Q: The target is a DUF3455 domain-containing protein from Pseudomonadota: MAMETVGIGQITYECRAKKDMAAEHEWVFVGPDAKLQTRSGTVIGKYWGPPATWENNDGSKITATQLAVAPAGAGNIPLQLVKANPATGMGAMQGVTFIQRVSTKGGVAPSMACGAANLGSKQIVQYQADYIFWKAA

The starting antibody Fv, numbered sequentially along each chain (H: and L:), is: VH: EVQLVESGGGLVQPGGSLRLSCAASGFTLRDSFNTWVRQAPGKGLEWVSYISPKDVFIYYADSVKGRFTISRDNSKNTLYLQMNSLRAEDTAVYYCARLLILLYPDDEDVWGQGTLVTVSS VL: DIQMTQSPSSLSASVGDRVTITCQASQDIGDLLNWYQQKPGKAPKLLIYDATNLATGVPSRFSGSGSGTDFTFTISSLQPEDIATYYCQQFKNNTITFGQGTKVEIK

Modelled complex:
């Protein structure tokens, strides 16, 4: 069984020094802040973090562990397959076993340089993706 | 009853091609995570390929990339493995399986009984 | 691909013995590790999923532990029907990998 949603919102990145390579810098994913809605536009929850959390309006929530990614074209965050951790709270997220992020648009790290001059700065980028929640019948 | 039945194995020359089929009954392949796993005679299990629900994620073992293609025909509820440029080391029993790790953690995986592919001159 | 190194490659034990098999991943895989049993001439059967959880209908003498890179599979009291080859299996970073297998025999 599948529950299909559209995630619309933003991702925060922070400019940090690379681990073990202090002279090199990178934009590091911090967390999402998106609404989850039906295809018709009814808001049914949110996707937020850290840690990355899918939450239904009924208060049930899940986190997940990444299993696989696939490219989605330039400018778009990857497609993602995640294994759902057991839900907390009673509701629609109970019994979700994995989530597919597909049809991704935007959300990639900023094109501006990250270096010593802007270490610790944060940038917010816009994105949209479909989130398909799978559970046992 | 949930079943997977493999077919299409046989003897083939090196460099040849073969297509394996895996017919599913009792569930819809489109909505499941399906894999091919092989086992050479007297050897261990080796994962070959998987295809996710809705065909979004498709991956191959390094040993078969570029030579093998996994696919699914939802109208026939059948999984395929197209094997090209076959080599002697591809000789194995090929199993198709629905792995429950992603969908039904409290139920059993579903495995076929296997089909033998022999690549020999 | 993530490498899975399983030990020992074979063992022989008496009925009632405690049997321990280990599996080591080349990268941190969290708890994303399964254990399979394969009896001669049969398809594999899932015994343990996510490192520690018994699959439905699996006897309680089977158990799993570990996380990260080091995992252990235990049969608390070996039975004659447990003659099989046992495999660990991971699914992280796009691909699936099995260990080399451990053949378990009765003395």
């Amino acid at each position: 069984m599948a529950m299909e949603t559209v995630g619309i919102g933003q991702i925060t990145y922070e400019c940090r020094a690379k681990k073990d390579m202090a002279a090199e810098h990178e934009w590091v994913f911090v967390g999402p802040d998106a609404k989850l809605q039906t295809r018709s536009g009814t808001v049914i929850g949110k996707y937020w973090g850290p840690p990355a959390t899918w939450e239904n309006n009924d208060g049930s929530k899940i986190t997940a562990t990444q299993l696989a990614v696939a490219p989605a074209g330039a400018g778009n965050i990857p497609l993602q397959l995640v294994k759902a951790n057991p839900a907390t709270g009673m509701g629609a997220m109970q019994g979700v076993t994995f989530i597919q992020r597909v049809s991704t648009k935007g959300g990639v790290a900023p094109s501006m340089a990250c270096g010593a001059a802007n270490l610790g700065s944060k940038q917010i980028v816009q994105y949209q993706a479909d989130y398909i929640f799978w559970k046992a019948a | 009853e949930v079943q997977l039945v493999e077919s299409g194995g046989g003897l083939v020359q090196p460099g040849g091609s073969l297509r394996l089929s895996c017919a599913a009954s009792g569930f819809t392949l489109r909505d499941s995570f399906n894999t091919w796993v092989r086992q050479a005679p007297g050897k261990g299990l080796e994962w070959v390929s998987y295809i996710s629900p809705k065909d979004v994620f498709i991956y191959y073992a390094d040993s078969v990339k570029g030579r093998f293609t996994i696919s699914r025909d939802n109208s026939k509820n059948t999984l395929y493995l197209q094997m090209n440029s076959l080599r002697a080391e591809d000789t194995a029993v090929y199993y198709c399986a629905r792995l429950l790790i992603l969908l039904y953690p409290d139920d059993e995986d579903v495995w076929g009984q296997g089909t033998l592919v022999t690549v020999s001159s | 691909d993530i490498q899975m190194t399983q030990s020992p490659s074979s063992l022989s034990a008496s009925v009632g013995d405690r049997v321990t098999i280990t599996c080591q991943a080349s990268q941190d895989i969290g708890d994303l590790l399964n254990w399979y049993q394969q009896k001669p001439g049969k398809a594999p059967k899932l015994l343990i999923y996510d490192a520690t959880n018994l699959a439905t209908g699996v006897p309680s003498r089977f158990s799993g532990s570990g996380s990260g890179t080091d995992f252990t599979f235990t049969i608390s009291s070996l039975q004659p029907e447990d003659i099989a080859t046992y495999y660990c299996q991971q699914f992280k970073n796009n691909t699936i990998t099995f260990g080399q297998g451990t053949k378990v025999e009765i003395k």

A: All structures and outcomes here are computed predictions, not laboratory measurements.

Q: The first trial makes the edits H:S52N and H:Y59M in CDR-H2. The serine hydrogen-bonds to target Q100, the tyrosine to target V69's backbone. Is predicted binding improved?

A: No, it declines. H:N52 keeps the Q100 bond, while H:M59 trades its bond for contact with A70. Asparagine may be too bulky here, but neither edit is isolated.

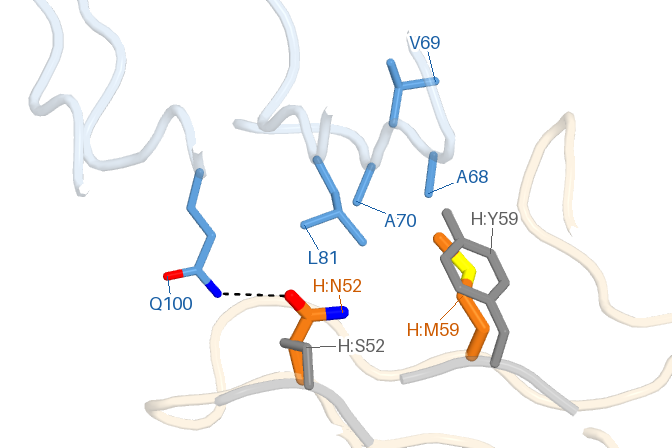
H:S52N and H:Y59M near target V69, A70 and Q100, with old side chains gray, new ones orange and target residues blue. The close-ups each come from a single predicted structure, whose polar contacts are dashed; only those that persist from model to model count as bonds in the text.

Q: In CDR-L3, L:N94 pairs backbone to backbone with target L67, touches A68 and hydrogen-bonds to V69's backbone. Should I expect L:N94D to boost binding?

A: No, expect a decline. Aspartate keeps those contacts, though H:L102 loses target F98. A negative charge may sit poorly against this stretch of backbone.

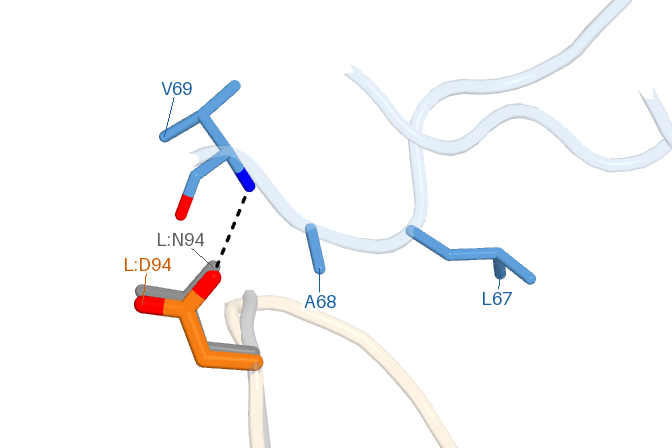
L:N94D beside target L67, A68 and V69.

Q: H:L102 rests on target L67 and F98 and makes a backbone hydrogen bond to T97; L:F91 also touches L67. True or false: H:L102R with L:F91M would favor predicted binding.

A: False; the pair strongly disfavors it, and no reliable pose emerges. Arginine plausibly clashes with this nonpolar patch, though methionine may contribute.

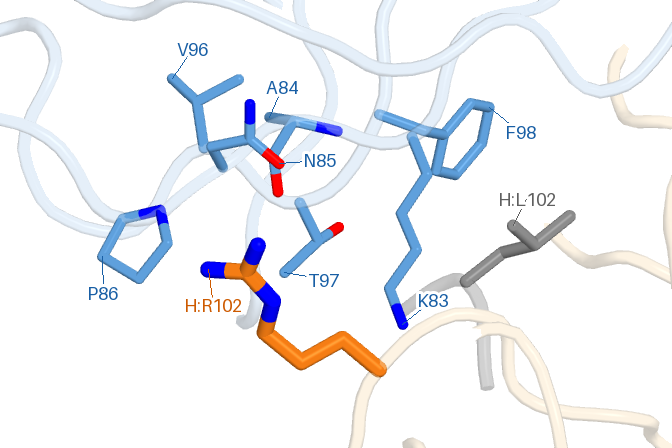
H:L102R overlaid on the parent pose, near target T97 and F98.

Q: H:V56 contacts target V102, and H:Y104 contacts target A136. Does H:V56L with H:Y104D weaken modelled binding?

A: Yes, it does. Both contacts persist, but H:K54 loses target I132 and H:F57 loses A68. The larger leucine may shift CDR-H2, or aspartate may dislike its nonpolar neighbor.

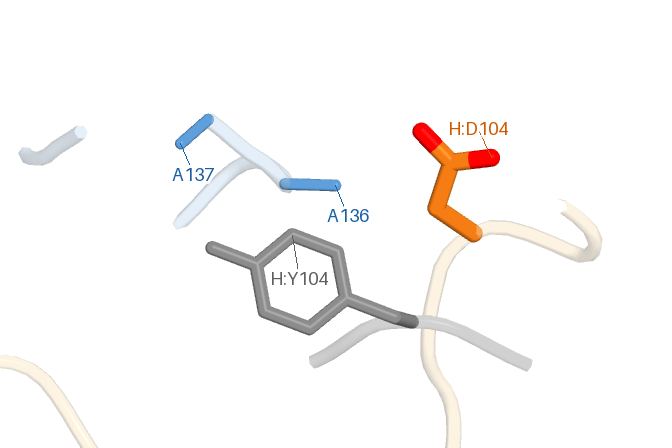
H:Y104D beside target A136 and A137.

Q: H:K54 forms a salt bridge with target E4 and touches I132 and W134; L:L32, in CDR-L1, touches target T65, L67 and K83. With H:K54G and L:L32V, is predicted binding tighter or looser?

A: Tighter, so this becomes the parent sequence. Glycine has no lasting contact, valine keeps L67, and H:V56 gains target Q100. The salt bridge appears dispensable, and smaller side chains may let the loops settle.

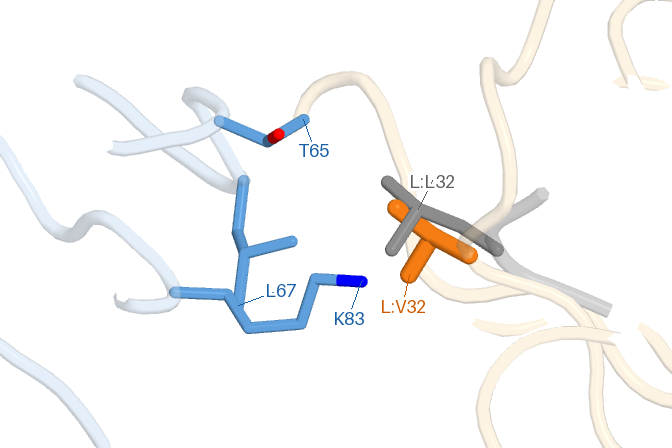
L:L32V near target T65, L67 and K83.

Q: H:F33, in CDR-H1, lies against target L81, and L:N94 still holds target L67 through V69. Do H:F33D and L:N94S improve predicted binding over the parent sequence?

A: No, it falls sharply, leaving the pose uncertain. Putting a charge against leucine is probably costly, and serine may not reach V69 as asparagine does.

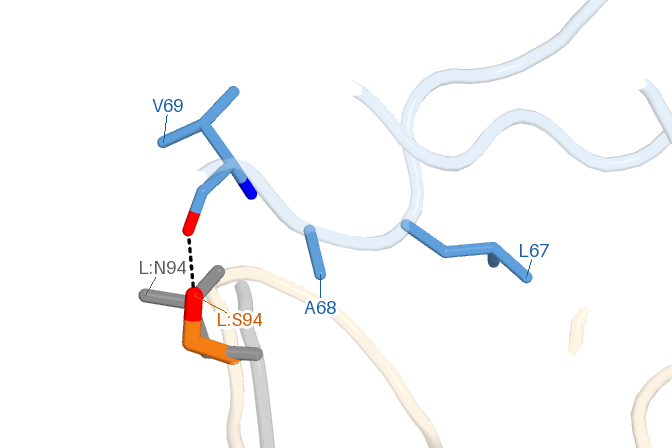
L:N94S beside target L67, A68 and V69.

Q: H:I101, in CDR-H3, has no consistent target contact. Should I expect H:I101F to boost binding?

A: Yes, a boost is likely, and the edit joins the parent sequence. Phenylalanine packs against target K83 and F98, and its backbone hydrogen-bonds to K83. The ring probably covers nonpolar surface that isoleucine leaves open.

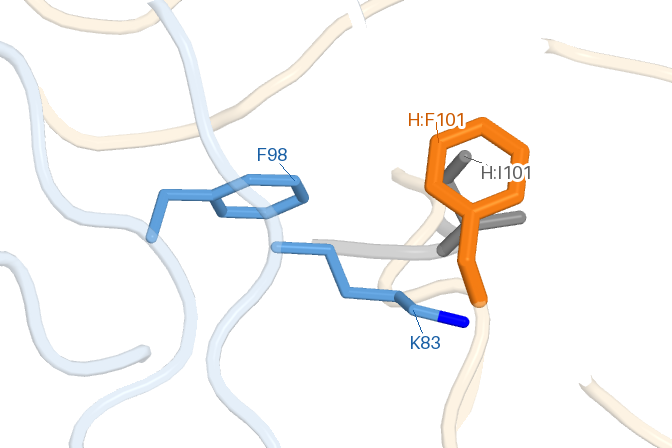
H:I101F with target K83 and F98.

Q: H:S52 now touches target L81 besides bonding to Q100. True or false: H:S52Q would favor predicted binding.

A: False; it disfavors it greatly. Glutamine keeps both contacts, but H:F57 loses target V69, H:L100 loses T97 and H:F101 loses F98. The longer side chain probably wedges the surfaces apart.

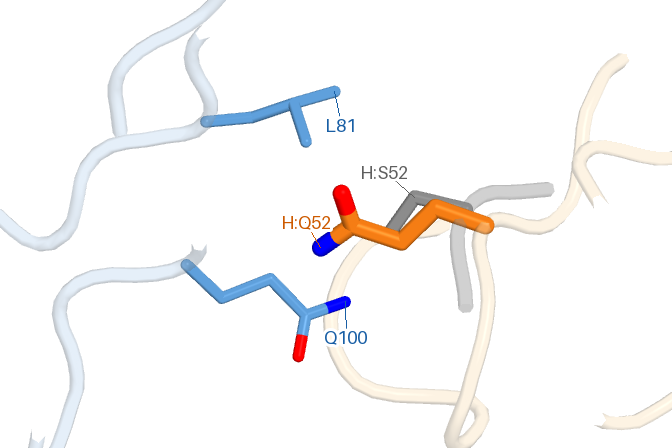
H:S52Q beside target L81 and Q100.

Q: H:Y59 bonds to target V69's backbone, while H:L103 has no stable contact. Does H:Y59V with H:L103N weaken modelled binding?

A: No, it strengthens it, and both edits enter the parent sequence. Valine makes no lasting contact, and asparagine only grazes target N85 and P86; H:F57 loses Q100 and L:V32 loses T65. The contacts don't explain the gain, but the tyrosine's bond looks expendable.

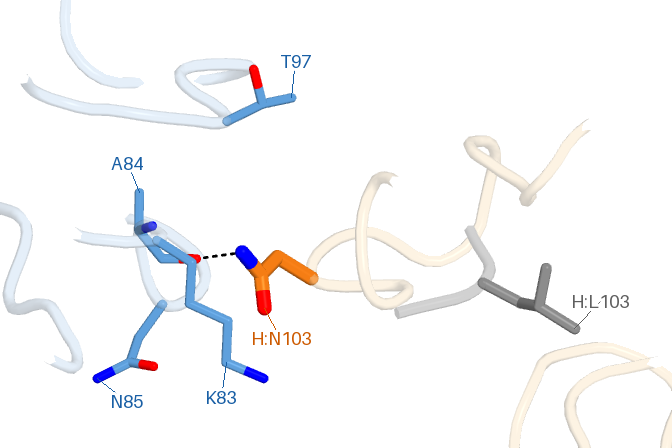
H:L103N, old and new binders superimposed, near target K83, A84, N85 and T97.

Q: H:F57 nestles among target A68, V69, A70, L79, Q80 and L81, and H:L100 touches target A136. With H:F57M and H:L100F, is predicted binding tighter or looser?

A: Much looser. Methionine loses A70 and H:F100 has no steady partner, while H:D31 loses target M1 and H:Y104 loses G95. A flexible chain may fill the H:F57 site less well than a ring, or the new ring may distort CDR-H3.

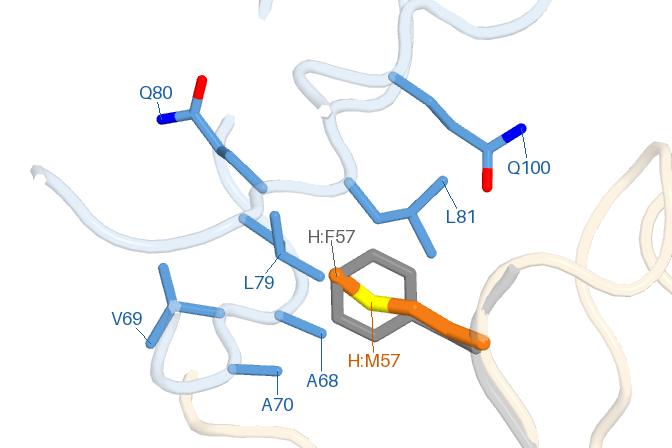
H:F57M among target A68, V69, A70, L79, Q80 and L81.

Q: H:G54 just brushes target W134, as L:K92 does target Q66 and L67. Do H:G54S and L:K92R improve predicted binding?

A: No, it drops steeply, although serine packs against W134 and arginine hydrogen-bonds to Q66's backbone. These added contacts don't explain the loss; perhaps the CDR-H2 turn prefers glycine's flexibility.

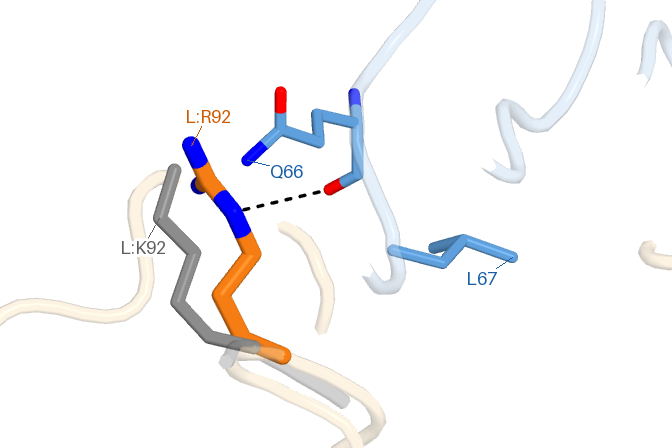
L:K92R beside target Q66 and L67.

Q: H:L100 touches target A136, and L:D50, in CDR-L2, forms a salt bridge with target K83. Should I expect H:L100S with L:D50N to boost binding?

A: No, expect a large decline, with no dependable pose. The pair removes both a nonpolar side chain and the charge facing K83, and either could matter.

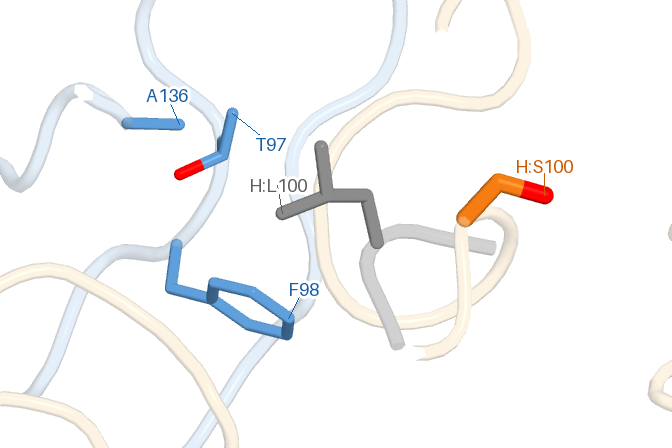
H:L100S overlaid on the parent pose, near target T97, F98 and A136.

Q: H:Y104 lies on target G95 and bonds to V96's backbone; L:F91 touches target L67. True or false: H:Y104I with L:F91I would favor predicted binding.

A: False; it is about unchanged, so the parent sequence stays. L:I91 keeps L67, while H:I104 only skims G95, T97 and A136. H:L100 gains F98 and H:F101 gains T97 and A136, perhaps offsetting the lost bond and lost contacts with M1 and K83.

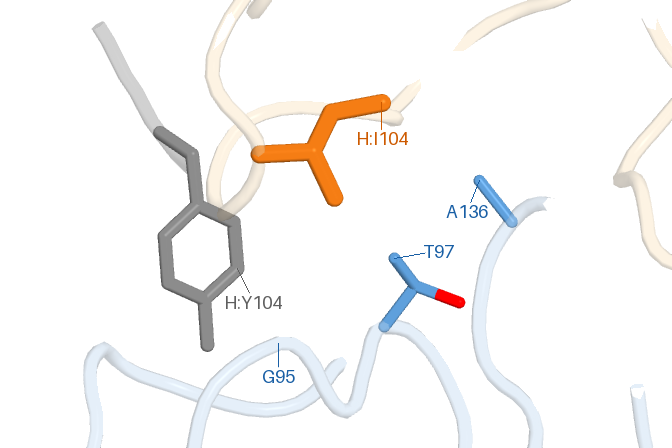
H:Y104I, old and new binders superimposed, near target G95, T97 and A136.

Q: H:S52 contacts target L81 and Q100, and H:N103 grazes target N85 and P86. Does H:S52G with H:N103S weaken modelled binding?

A: Yes, it does. H:S103 meets target T97, but glycine loses L81 and the Q100 bond. Alongside the larger replacements, this suggests that serine has the size and hydroxyl this spot needs, though the edits aren't separated.

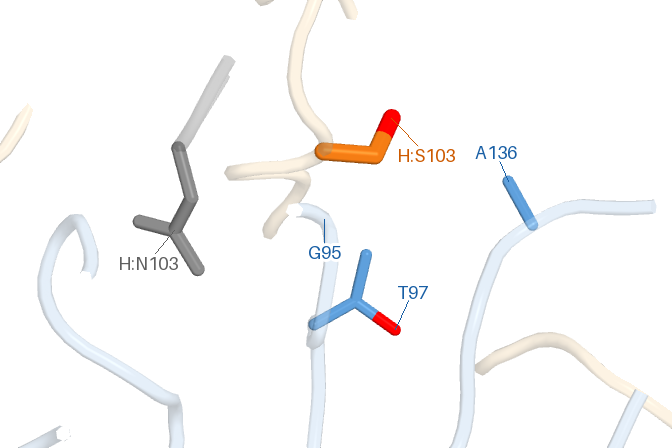
H:N103S, old and new binders superimposed, near target G95, T97 and A136.

Q: H:F57 occupies its site between target A68 and L81, while L:G30 has no regular contact. With H:F57E and L:G30D, is predicted binding tighter or looser?

A: Far looser, and the model finds no convincing pose. Burying glutamate among mostly nonpolar residues is the likelier cause, though aspartate could also disturb CDR-L1.

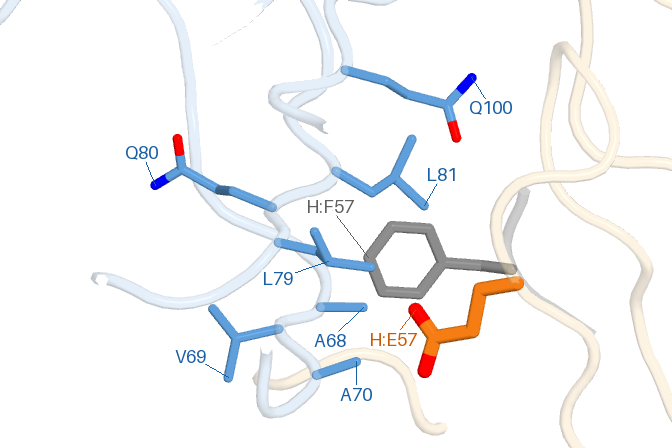
H:F57E overlaid on the parent pose, among target A68, V69, A70, L79 and L81.

Q: H:F33 now contacts target L81 and F98, and H:L100 touches target A136. Do H:F33G and H:L100P improve predicted binding?

A: No, it declines greatly. Neither new residue holds a contact, and H:P53 loses F98. Gains elsewhere, including a salt bridge from L:D31 to target K83, don't compensate. Glycine probably leaves a cavity, and proline may bend CDR-H3.

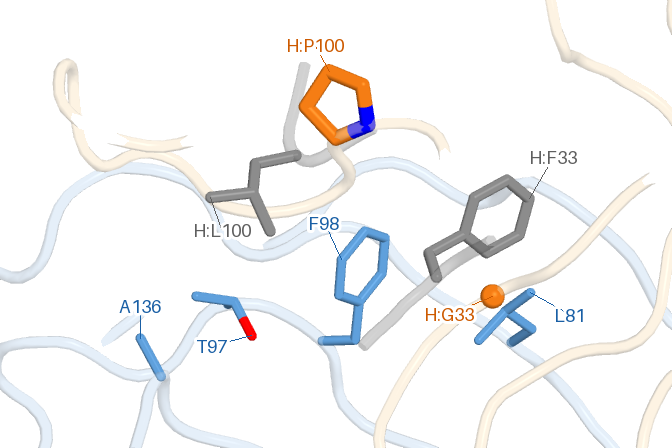
H:F33G and H:L100P near target L81, T97, F98 and A136.

Q: H:R98, at the base of CDR-H3, has no steady target contact, and L:V32 lightly touches target T65 and L67. Should I expect H:R98K with L:V32F to boost binding?

A: No, expect a large decline. Lysine makes no lasting contact either. Phenylalanine presses on T65 and K83, and H:L102 gains F98, but H:F101 loses K83, H:S52 loses L81 and H:D31 loses M1. The ring may crowd K83, or arginine may be needed to support the loop.

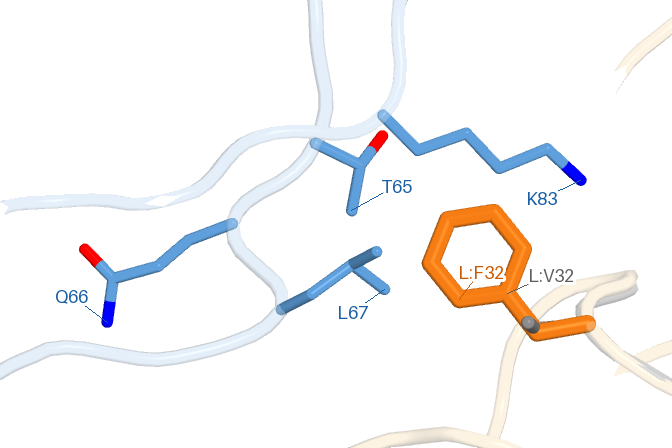
L:V32F, old and new binders superimposed, near target T65, Q66, L67 and K83.

Q: Which design comes out best overall?

A: The one carrying H:K54G, H:Y59V, H:I101F, H:L103N and L:L32V, predicted to bind far better than the start, with a confidently modelled interface: VH: EVQLVESGGGLVQPGGSLRLSCAASGFTLRDSFNTWVRQAPGKGLEWVSYISPGDVFIVYADSVKGRFTISRDNSKNTLYLQMNSLRAEDTAVYYCARLLFLNYPDDEDVWGQGTLVTVSS VL: DIQMTQSPSSLSASVGDRVTITCQASQDIGDVLNWYQQKPGKAPKLLIYDATNLATGVPSRFSGSGSGTDFTFTISSLQPEDIATYYCQQFKNNTITFGQGTKVEIK

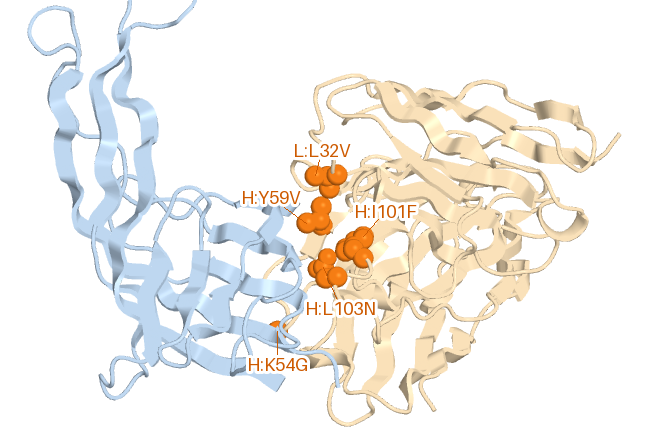
The final complex, target pale blue and binder pale orange, with side chains that differ from the start as orange spheres.

Q: What does this target want from a binder?

A: The predictions favor nonpolar cover over its strands. Aromatic rings suit H:F57 between target A68 and L81, H:F33 on L81 and F98, and H:F101 on K83 and F98; only the last is supported by an edit made alone. H:P53, H:V56 and H:L100 extend that cover, while H:104 and L:91 appear to accept isoleucine together.

The favored polar anchors are a small H:S52 bonding to target Q100, a neutral L:N94 along the L67 to V69 backbone, and probably an acidic L:D50 facing K83. Small residues seem to suit H:54 and L:32.

The predictions argue against charges on the nonpolar patches or at L:94, extra bulk at H:52 and possibly L:32, and replacing H:L100, although every edit there comes paired with another. They also caution against chasing individual contacts, since designs that give up a salt bridge or a hydrogen bond can still come out ahead.